The target is a DUF4180 domain-containing protein from Pseudonocardiaceae, and the sequence shown may be just one domain of it. Its site is a mostly helical surface of hydrophobic and charged side chains, bordered by loops and the C-terminal tail.

Target sequence: MHTITESHGHRVLTVADDVALGGEDEAVDLIGLAFGEQADVVAVPAELVDERFYELRTRVAGDVVRKFAAYQIRLVVLGDLTGRLAASDSLRAFVYEANRGRDIWFLADRTELDERLRTARETLGRSR

The starting binder is an antibody Fv: VH: EVQLVQSGAEVKKPGSSVKVSCKASGGTSKKYLISWVRQAPGQGLEWMGAILPIYGITNYAQKFQGRVTITADESTSTAYMELSSLRSEDTAVYYCARNDLDKPALQYWGQGTLVTVSS VL: NFMLTQPHSVSESPGKTVTISCTRSSGSIINYYVQWYQQRPGSAPTTVIYEDKKRPSGVPDRFSGSIDSSSNSASLTISGLKTEDEADYYCQSSDTEHGEVIFGGGTKLTVL

This is the structural model for those sequences.
Amino acid sequence: MHTITESHGHRVLTVADDVALGGEDEAVDLIGLAFGEQADVVAVPAELVDERFYELRTRVAGDVVRKFAAYQIRLVVLGDLTGRLAASDSLRAFVYEANRGRDIWFLADRTELDERLRTARETLGRSR
Amino acid sequence: EVQLVQSGAEVKKPGSSVKVSCKASGGTSKKYLISWVRQAPGQGLEWMGAILPIYGITNYAQKFQGRVTITADESTSTAYMELSSLRSEDTAVYYCARNDLDKPALQYWGQGTLVTVSS
Amino acid sequence: NFMLTQPHSVSESPGKTVTISCTRSSGSIINYYVQWYQQRPGSAPTTVIYEDKKRPSGVPDRFSGSIDSSSNSASLTISGLKTEDEADYYCQSSDTEHGEVIFGGGTKLTVL
């Protein structure tokens, strides 16, 4: 189950179900769903992200992010990552760099997402 | 194996429009994109836009926004690209190309359609 | 939009190795897949490398792709050059900011 909301000119698909975002197959499924809903942002609650995603040595996170970027869809992980970031220097560095870019963001909640989208430029080539 | 067959060459006057077709056969996935890519004589490849036929969702290069319309008819497995307000610099070979969503490369290409715009 | 810059032409003798570069002008190349296409004269392009390093079925293993983060570039390497490798080669990547697909300018490979 998912919800669709609008935020500052972006259509946001929020995953609200038991779909784990862990690998390329799940990413392709979400990309297809985002296309069907005309969403340019896919938001996934942190607890629905597969643990292997957070273990950077598995390369799951990098593979997933590049799959979404290939179709110009921004991926957002929503939730409290404090414990995970304290436990992993590599994840902390990855999240820091990710949040300085546009392809994947790790944000605490929907309020922070809405604020980030307020300053982001709308993709001009997409049409409905 | 997927095969893409395009409509034949066209000669057009400046200011007119052209509509090129791309008929697909084969393939097992419904989750694929059809892109249109053109190549002017002696020049490189230029992406114009794409459609995801199962949903009718289009995405256009900014350069062509407002002049290009990409459509698809799932019942005939055919995609179309229409380019309006033609100019002499639109003289090119127009290709359709396909990728399944799990592979972002344009794996299958049509044979190309030469569109010549001359006065 | 960013640009993908390729050399205009390269040449090399049969049996030798050639490398064609593809430099991304903005954004880190490691964050976006690079594809490589071969176009022989009079023909439609065909894919020789996708997702940086992967070969489609039927493409010989003498074609390989690589990424160099320090120069922000991708490379197509063709070893054991054959005369049938004479073609134009294009790299391609995604522009997520503008929702576009970007091709490099193309490289004409001559096998002498």

Numbering is sequential along each chain. Binder residues carry VH or VL, and unprefixed residues are the target's. All structures and binding effects here, however reasonable they look, are computed and not measured. Each mutant is built on and compared with the reference, the best design so far.

## Mutant 1: VL 94

VL Ser94→Val is predicted to improve binding greatly. Both side chains only graze Ala69, Ala70 and Gln72 from CDR-L3, while VH Leu101 gains packing against Ile31. Valine may suit the nonpolar alanines or steady the loops, though the contacts hardly explain so large an effect. This mutant becomes the reference.

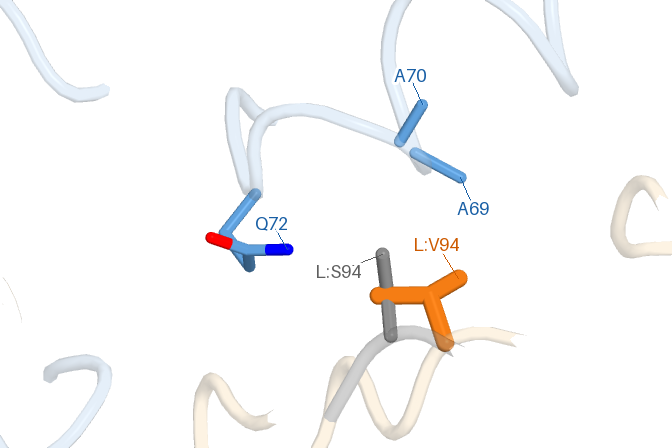
VL Ser94→Val beside Ala69, Ala70 and Gln72, with the old side chain gray, the new one orange and target residues blue. Only one of the repeated predictions is pictured each time, with dashes for its possible hydrogen bonds; the text follows the consensus of the predictions, so the two can differ.

## Mutant 2: VH 99

With VH Asn99→Phe, the Fv is far less likely to bind, by the model. The CDR-H3 asparagine hydrogen-bonds to Tyr71, and the mutant cannot be placed reliably on the target. A phenyl ring cannot make that bond and may be too bulky for the space. The asparagine stays.

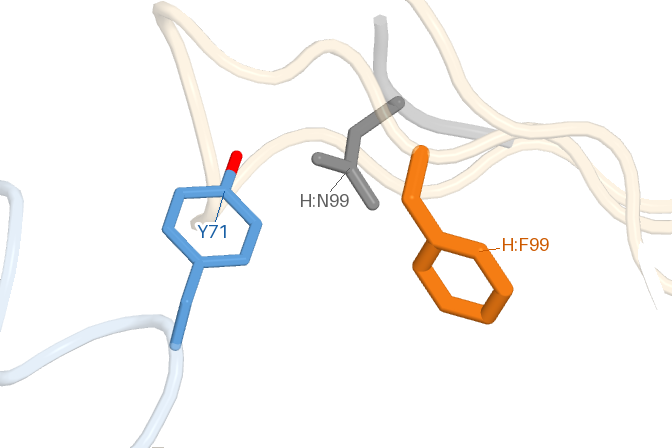
VH Asn99→Phe, shown with Tyr71.

## Mutant 3: VH 52 and VL 94

VH Leu52→Arg with VL Val94→Thr is expected to give a much weaker binder. In the reference, VH Leu52 of CDR-H2 rests on Phe35 and VL Val94 brushes Ala69, Ala70 and Gln72. The mutant has no trustworthy binding geometry. A charge against Phe35 is a plausible cause, but neither replacement is tested alone, and both are dropped.

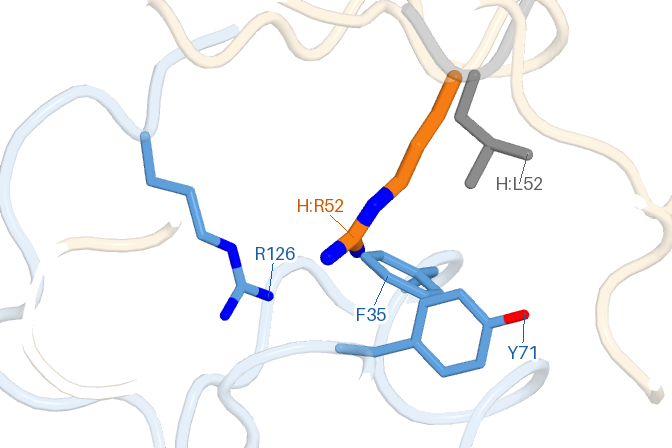
VH Leu52→Arg laid onto the reference pose, with Phe35, Tyr71 and Arg126.

## Mutant 4: VH 33 and VL 52

Together, VH Leu33→Trp and VL Asp52→Tyr are predicted to impair binding severely. The Fv sits differently, with the CDR-H1 tryptophan against Phe35 and Gly36, whereas leucine lies on Tyr71. In CDR-L2, tyrosine gives up the salt bridge to Arg66 and finds no lasting partner. Added bulk, lost charge or both could be responsible. The reference is unchanged.

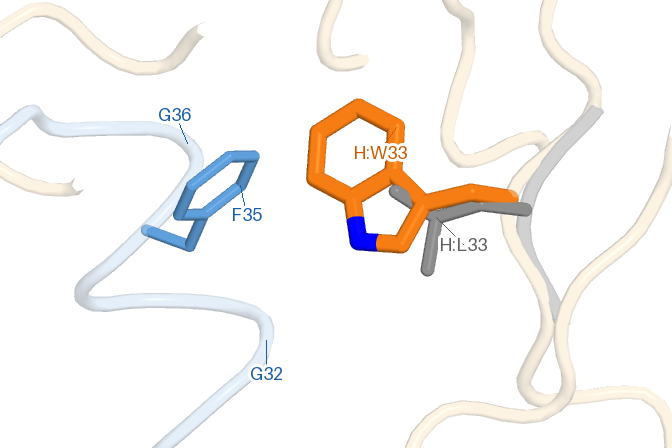
VH Leu33→Trp near Gly32, Phe35 and Gly36, with the old binder laid onto the new pose.

## Mutant 5: VH 104

VH Pro104→Val makes the Fv more likely to bind, by the model. Proline in CDR-H3 contacts Ala70, and valine reaches Tyr71 too, perhaps covering this nonpolar spot more fully. Elsewhere, hydrogen bonds form from VH Asn59 to Gln72 and from the VL Ile30 backbone to Arg66, while VL Asp52 loses its salt bridge. The replacement is carried forward.

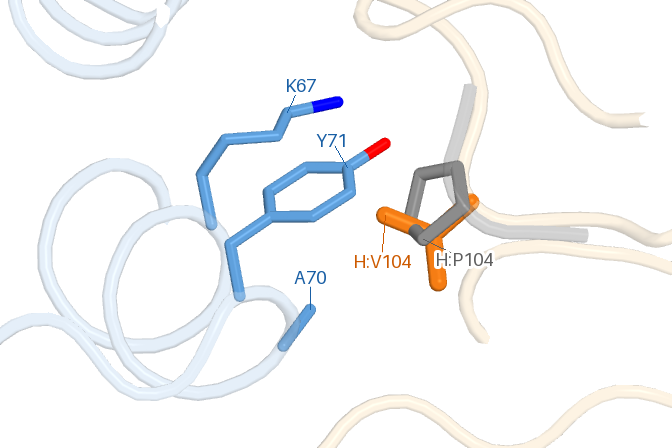
VH Pro104→Val beside Lys67, Ala70 and Tyr71.

## Mutant 6: VL 33

VL Tyr33→Phe leaves predicted binding about the same. The CDR-L1 ring still lies along Arg66 and Lys67, but without the hydroxyl its hydrogen bond to Glu24 goes. Arg66 trades its bond with VL Ile30 for the salt bridge with VL Asp52. The ring seems to matter more than the hydroxyl, and the reference keeps tyrosine.

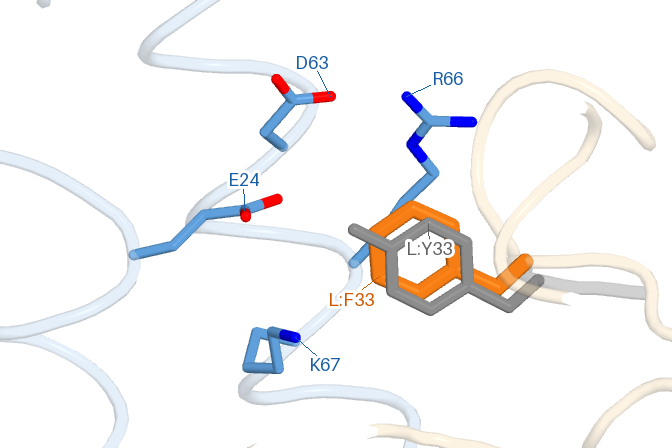
VL Tyr33→Phe with Glu24, Asp63, Arg66 and Lys67.

## Mutant 7: VH 33

The VH Leu33→Phe mutant is expected to bind about as well as the reference. Phenylalanine keeps the Tyr71 contact and adds Phe35, but CDR-H2 loses hydrogen bonds to Gln72, Ser127 and Arg128. These changes may offset one another. The replacement is not kept.

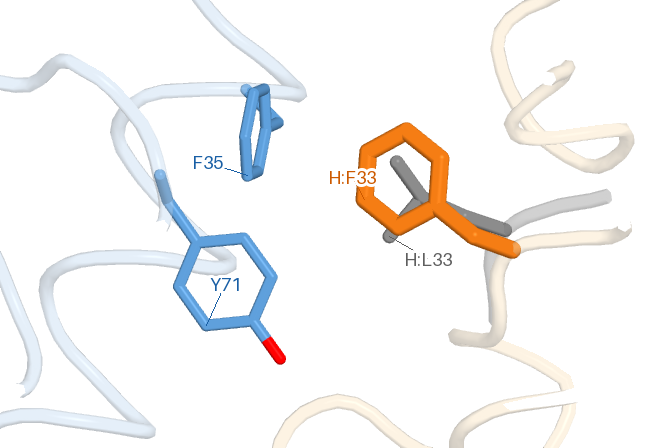
VH Leu33→Phe next to Phe35 and Tyr71.

## Mutant 8: VH 56 and VH 59

Pairing VH Gly56→Leu with VH Asn59→Asp makes binding neither more nor less likely, by the model. Both sit in CDR-H2. Leucine, like glycine, only skims the target's tail, so its larger surface probably goes unused. Aspartate loses the hydrogen bond to Gln72, which bonds to the VL Gly99 backbone instead, possibly in compensation. Neither replacement is adopted.

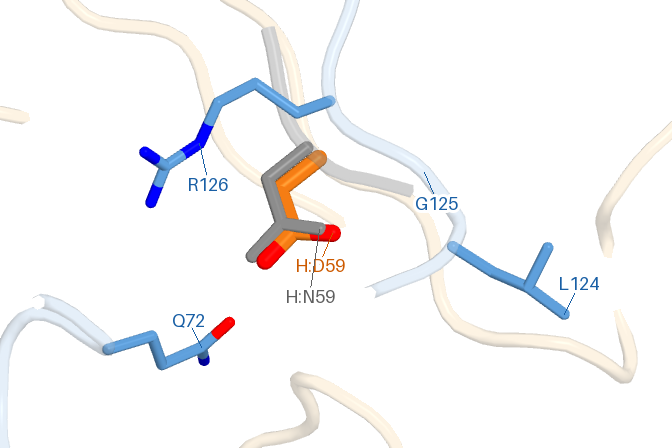
VH Asn59→Asp with Gln72, Leu124, Gly125 and Arg126.

## Mutant 9: VH 58 and VL 31

VH Thr58→Arg combined with VL Asn31→Phe is predicted to improve binding. Arginine preserves the main-chain hydrogen bond between CDR-H2 and Ser127, though threonine's side-chain bond is lost. In CDR-L1, asparagine scarcely reaches Arg66 and Ala69, whereas phenylalanine settles against Phe94, Glu97, Ala98 and Ile104, and neighbouring VL Ile30 joins it on Phe94.

Covering this largely hydrophobic patch is the likelier source of the gain, which comes despite lost polar contacts to Glu24, Gln72 and Arg121. This mutant alone cannot separate the replacements, and both enter the reference.

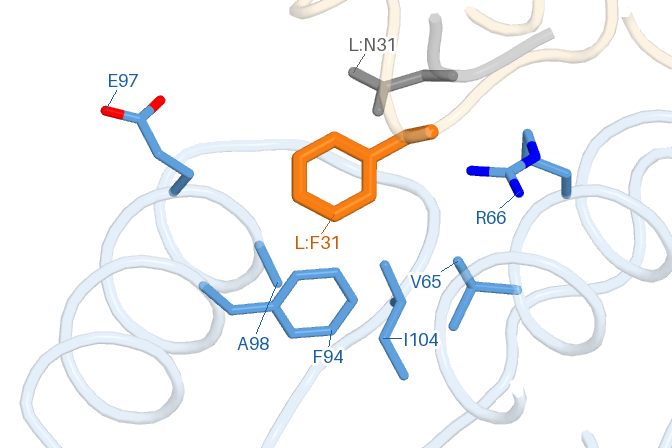
VL Asn31→Phe among Val65, Arg66, Phe94, Glu97, Ala98 and Ile104.

## Mutant 10: VH 101 and VH 102

VH Leu101→Phe and VH Asp102→Tyr together have little effect on predicted binding. Phenylalanine covers Val28, Ile31, Phe35 and Tyr71 as leucine does, and adds Gly32. Tyrosine keeps Val28, reaches Asp25 and hydrogen-bonds to Asp29. The backbone bonds from these CDR-H3 positions survive, but Tyr71 loses its contacts with VH Asn99 and VH Val104, which may cancel the gains. The reference stands.

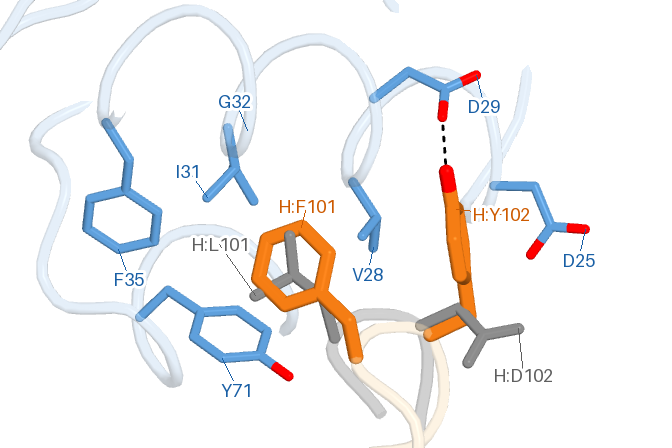
VH Leu101→Phe and VH Asp102→Tyr with Asp25, Val28, Asp29, Ile31, Phe35 and Tyr71.

## Mutant 11: VL 97 and VL 98

A binder of similar strength is expected from VL Glu97→Leu with VL His98→Asn. Leucine lies against Arg102 as glutamate does, although the backbone hydrogen bond to Arg121 disappears. Histidine and asparagine both make only glancing contact with Leu124. This stretch of CDR-L3 appears tolerant, and neither replacement is retained.

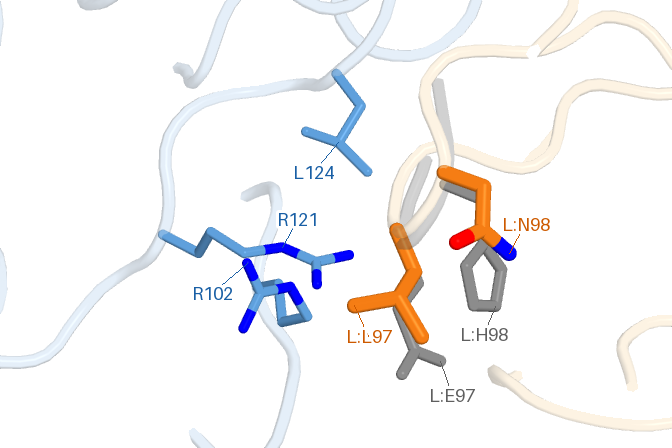
VL Glu97→Leu and VL His98→Asn near Arg102, Arg121 and Leu124.

## Mutant 12: VL 31

VL Phe31→Tyr is predicted to impair binding. Tyrosine keeps Phe94 and meets Val65, but leaves Glu97, Ala98 and Ile104. Across the interface, VH packing on Val28 and Gly32 also lapses, while hydrogen bonds to Glu24 and Gln72 return. The hydroxyl is probably hard to bury in the hydrophobic patch and displaces the ring. Phenylalanine stays.

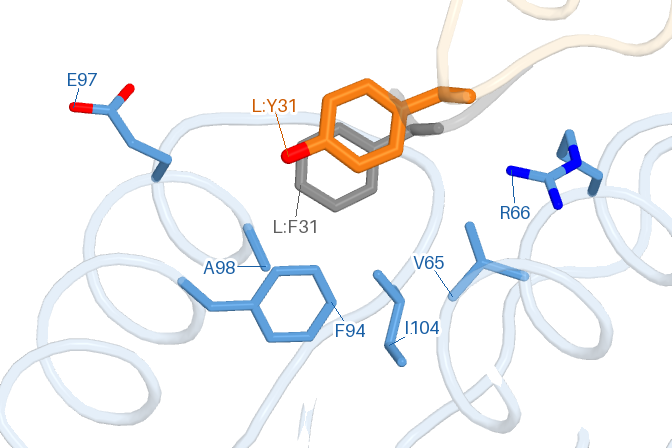
VL Phe31→Tyr among Val65, Arg66, Phe94, Glu97, Ala98 and Ile104.

## Mutant 13: VL 52 and VL 97

With VL Asp52→Gln and VL Glu97→Gln, the Fv is about as likely to bind as before, by the model. The salt bridge from VL 52 to Arg66 becomes simple packing, and VL 97 stays on Arg102 without its backbone bond to Arg121. Neither negative charge seems essential, even facing arginine. The reference remains as it is.

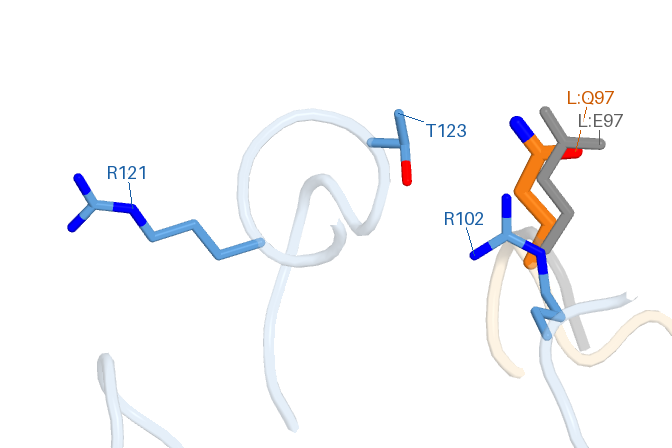
VL Glu97→Gln with Arg102, Arg121 and Thr123.

## Mutant 14: VH 57

VH Ile57→Thr is predicted neither to improve nor to impair binding. Both side chains touch Phe35 from CDR-H2, although nearby VH Tyr55 loses its packing on Gly32 in the mutant. Threonine is also β-branched and may offer enough nonpolar surface for this contact. Isoleucine is retained.

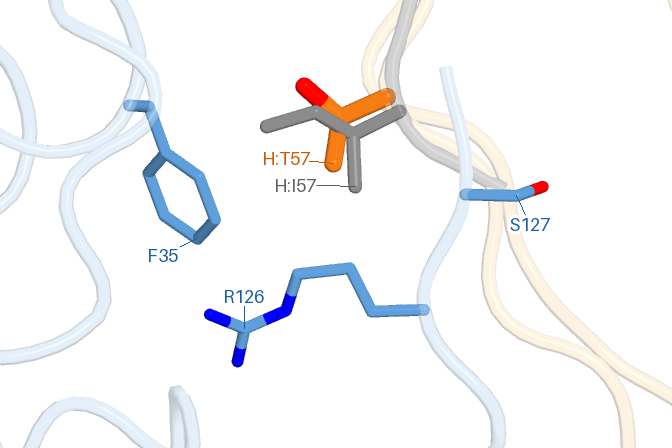
VH Ile57→Thr beside Phe35, Arg126 and Ser127.

## Mutant 15: VH 33

VH Leu33→Phe, now made on the mutant 9 reference, is expected to give a comparable binder. The ring again adds Phe35 to the Tyr71 contact, while VH Tyr55 slips off Gly32 and VL Phe31 picks up Val65. On both backgrounds, phenylalanine seems to fit without a net advantage, so leucine remains.

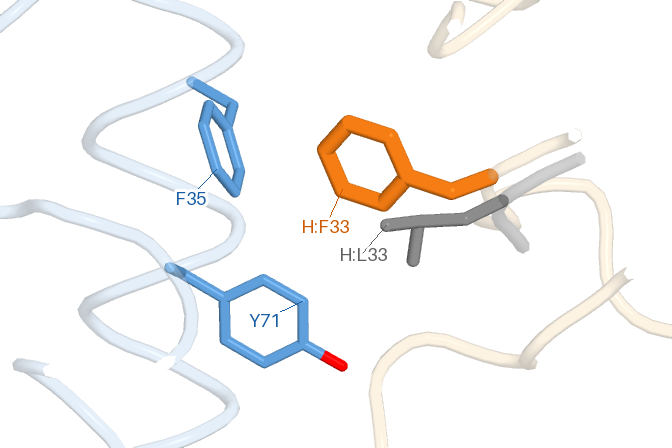
VH Leu33→Phe with Phe35 and Tyr71.

## Mutant 16: VH 58 and VH 104

VH Arg58→Thr and VH Val104→Pro, both returns to starting residues, leave predicted binding essentially level. Threonine holds the same main-chain bond to Ser127, and proline now contacts Lys67 as well as Ala70 and Tyr71. This mutant differs from mutant 1 only by VL Phe31, which supports that residue as the source of the gain in mutant 9. It also suggests that valine's earlier advantage depends on its background. The reference is unchanged.

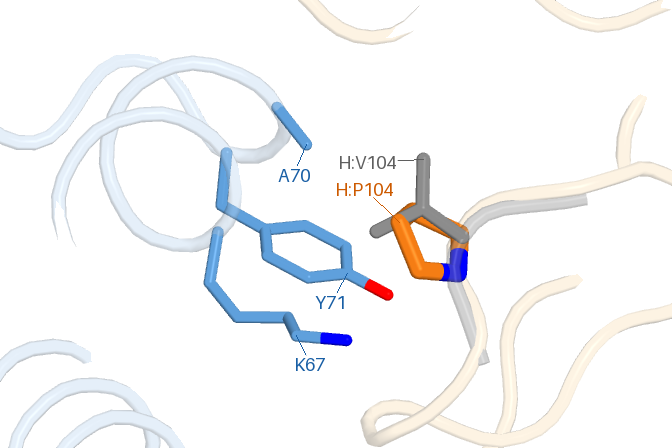
VH Val104→Pro beside Lys67, Ala70 and Tyr71.

## The final reference

Mutant 9 is the best design overall and is expected to be a much stronger binder than the start. It carries VL Ser94→Val, VH Pro104→Val, VH Thr58→Arg and VL Asn31→Phe, and its interface is modelled with confidence.

Final sequence: VH: EVQLVQSGAEVKKPGSSVKVSCKASGGTSKKYLISWVRQAPGQGLEWMGAILPIYGIRNYAQKFQGRVTITADESTSTAYMELSSLRSEDTAVYYCARNDLDKVALQYWGQGTLVTVSS VL: NFMLTQPHSVSESPGKTVTISCTRSSGSIIFYYVQWYQQRPGSAPTTVIYEDKKRPSGVPDRFSGSIDSSSNSASLTISGLKTEDEADYYCQSVDTEHGEVIFGGGTKLTVL

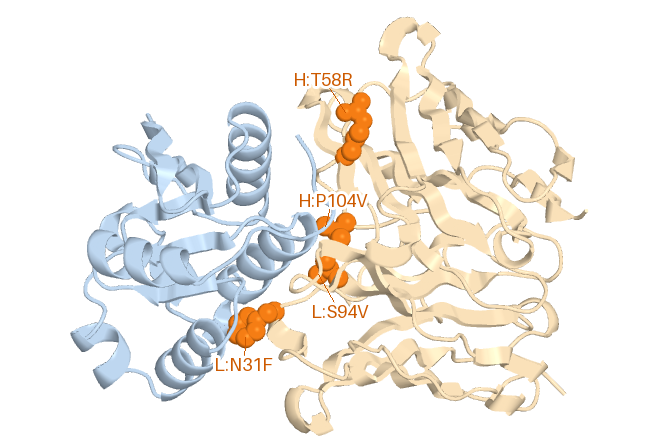
The whole final complex, with the target pale blue, the binder pale orange and side chains that differ from the start as orange spheres.

## What the target wants

The predictions favor well-fitted nonpolar side chains in two areas. Around Phe35 and Tyr71, these are VH Leu33, VH Leu52 and VH Leu101, with valine or, in the final setting, proline at VH 104. The small polar VH Asn99 sits among them, hydrogen-bonded to Tyr71. On the patch around Phe94 and Ile104, VL 31 does better with phenylalanine than with asparagine or tyrosine. At VL 94, valine is strongly preferred to serine despite its modest contact.

The rest of the modelled interface includes an aromatic ring at VL 33 along Arg66 and Lys67, hydrogen bonds from VL Tyr32 and VL Thr96 to Asp103, and the VH 58 backbone bond to Ser127. VH 56 to 59, VL 97 and VL 98 tolerate the replacements tried, and added contacts alone do not assure better predicted binding.

The predictions argue against phenylalanine at VH 99 and a ring hydroxyl at VL 31. They also disfavor VH Arg52 with VL Thr94, and VH Trp33 with VL Tyr52. Those are tested only as pairs, but they suggest keeping charge and very bulky side chains out of the packing around Phe35 and Tyr71.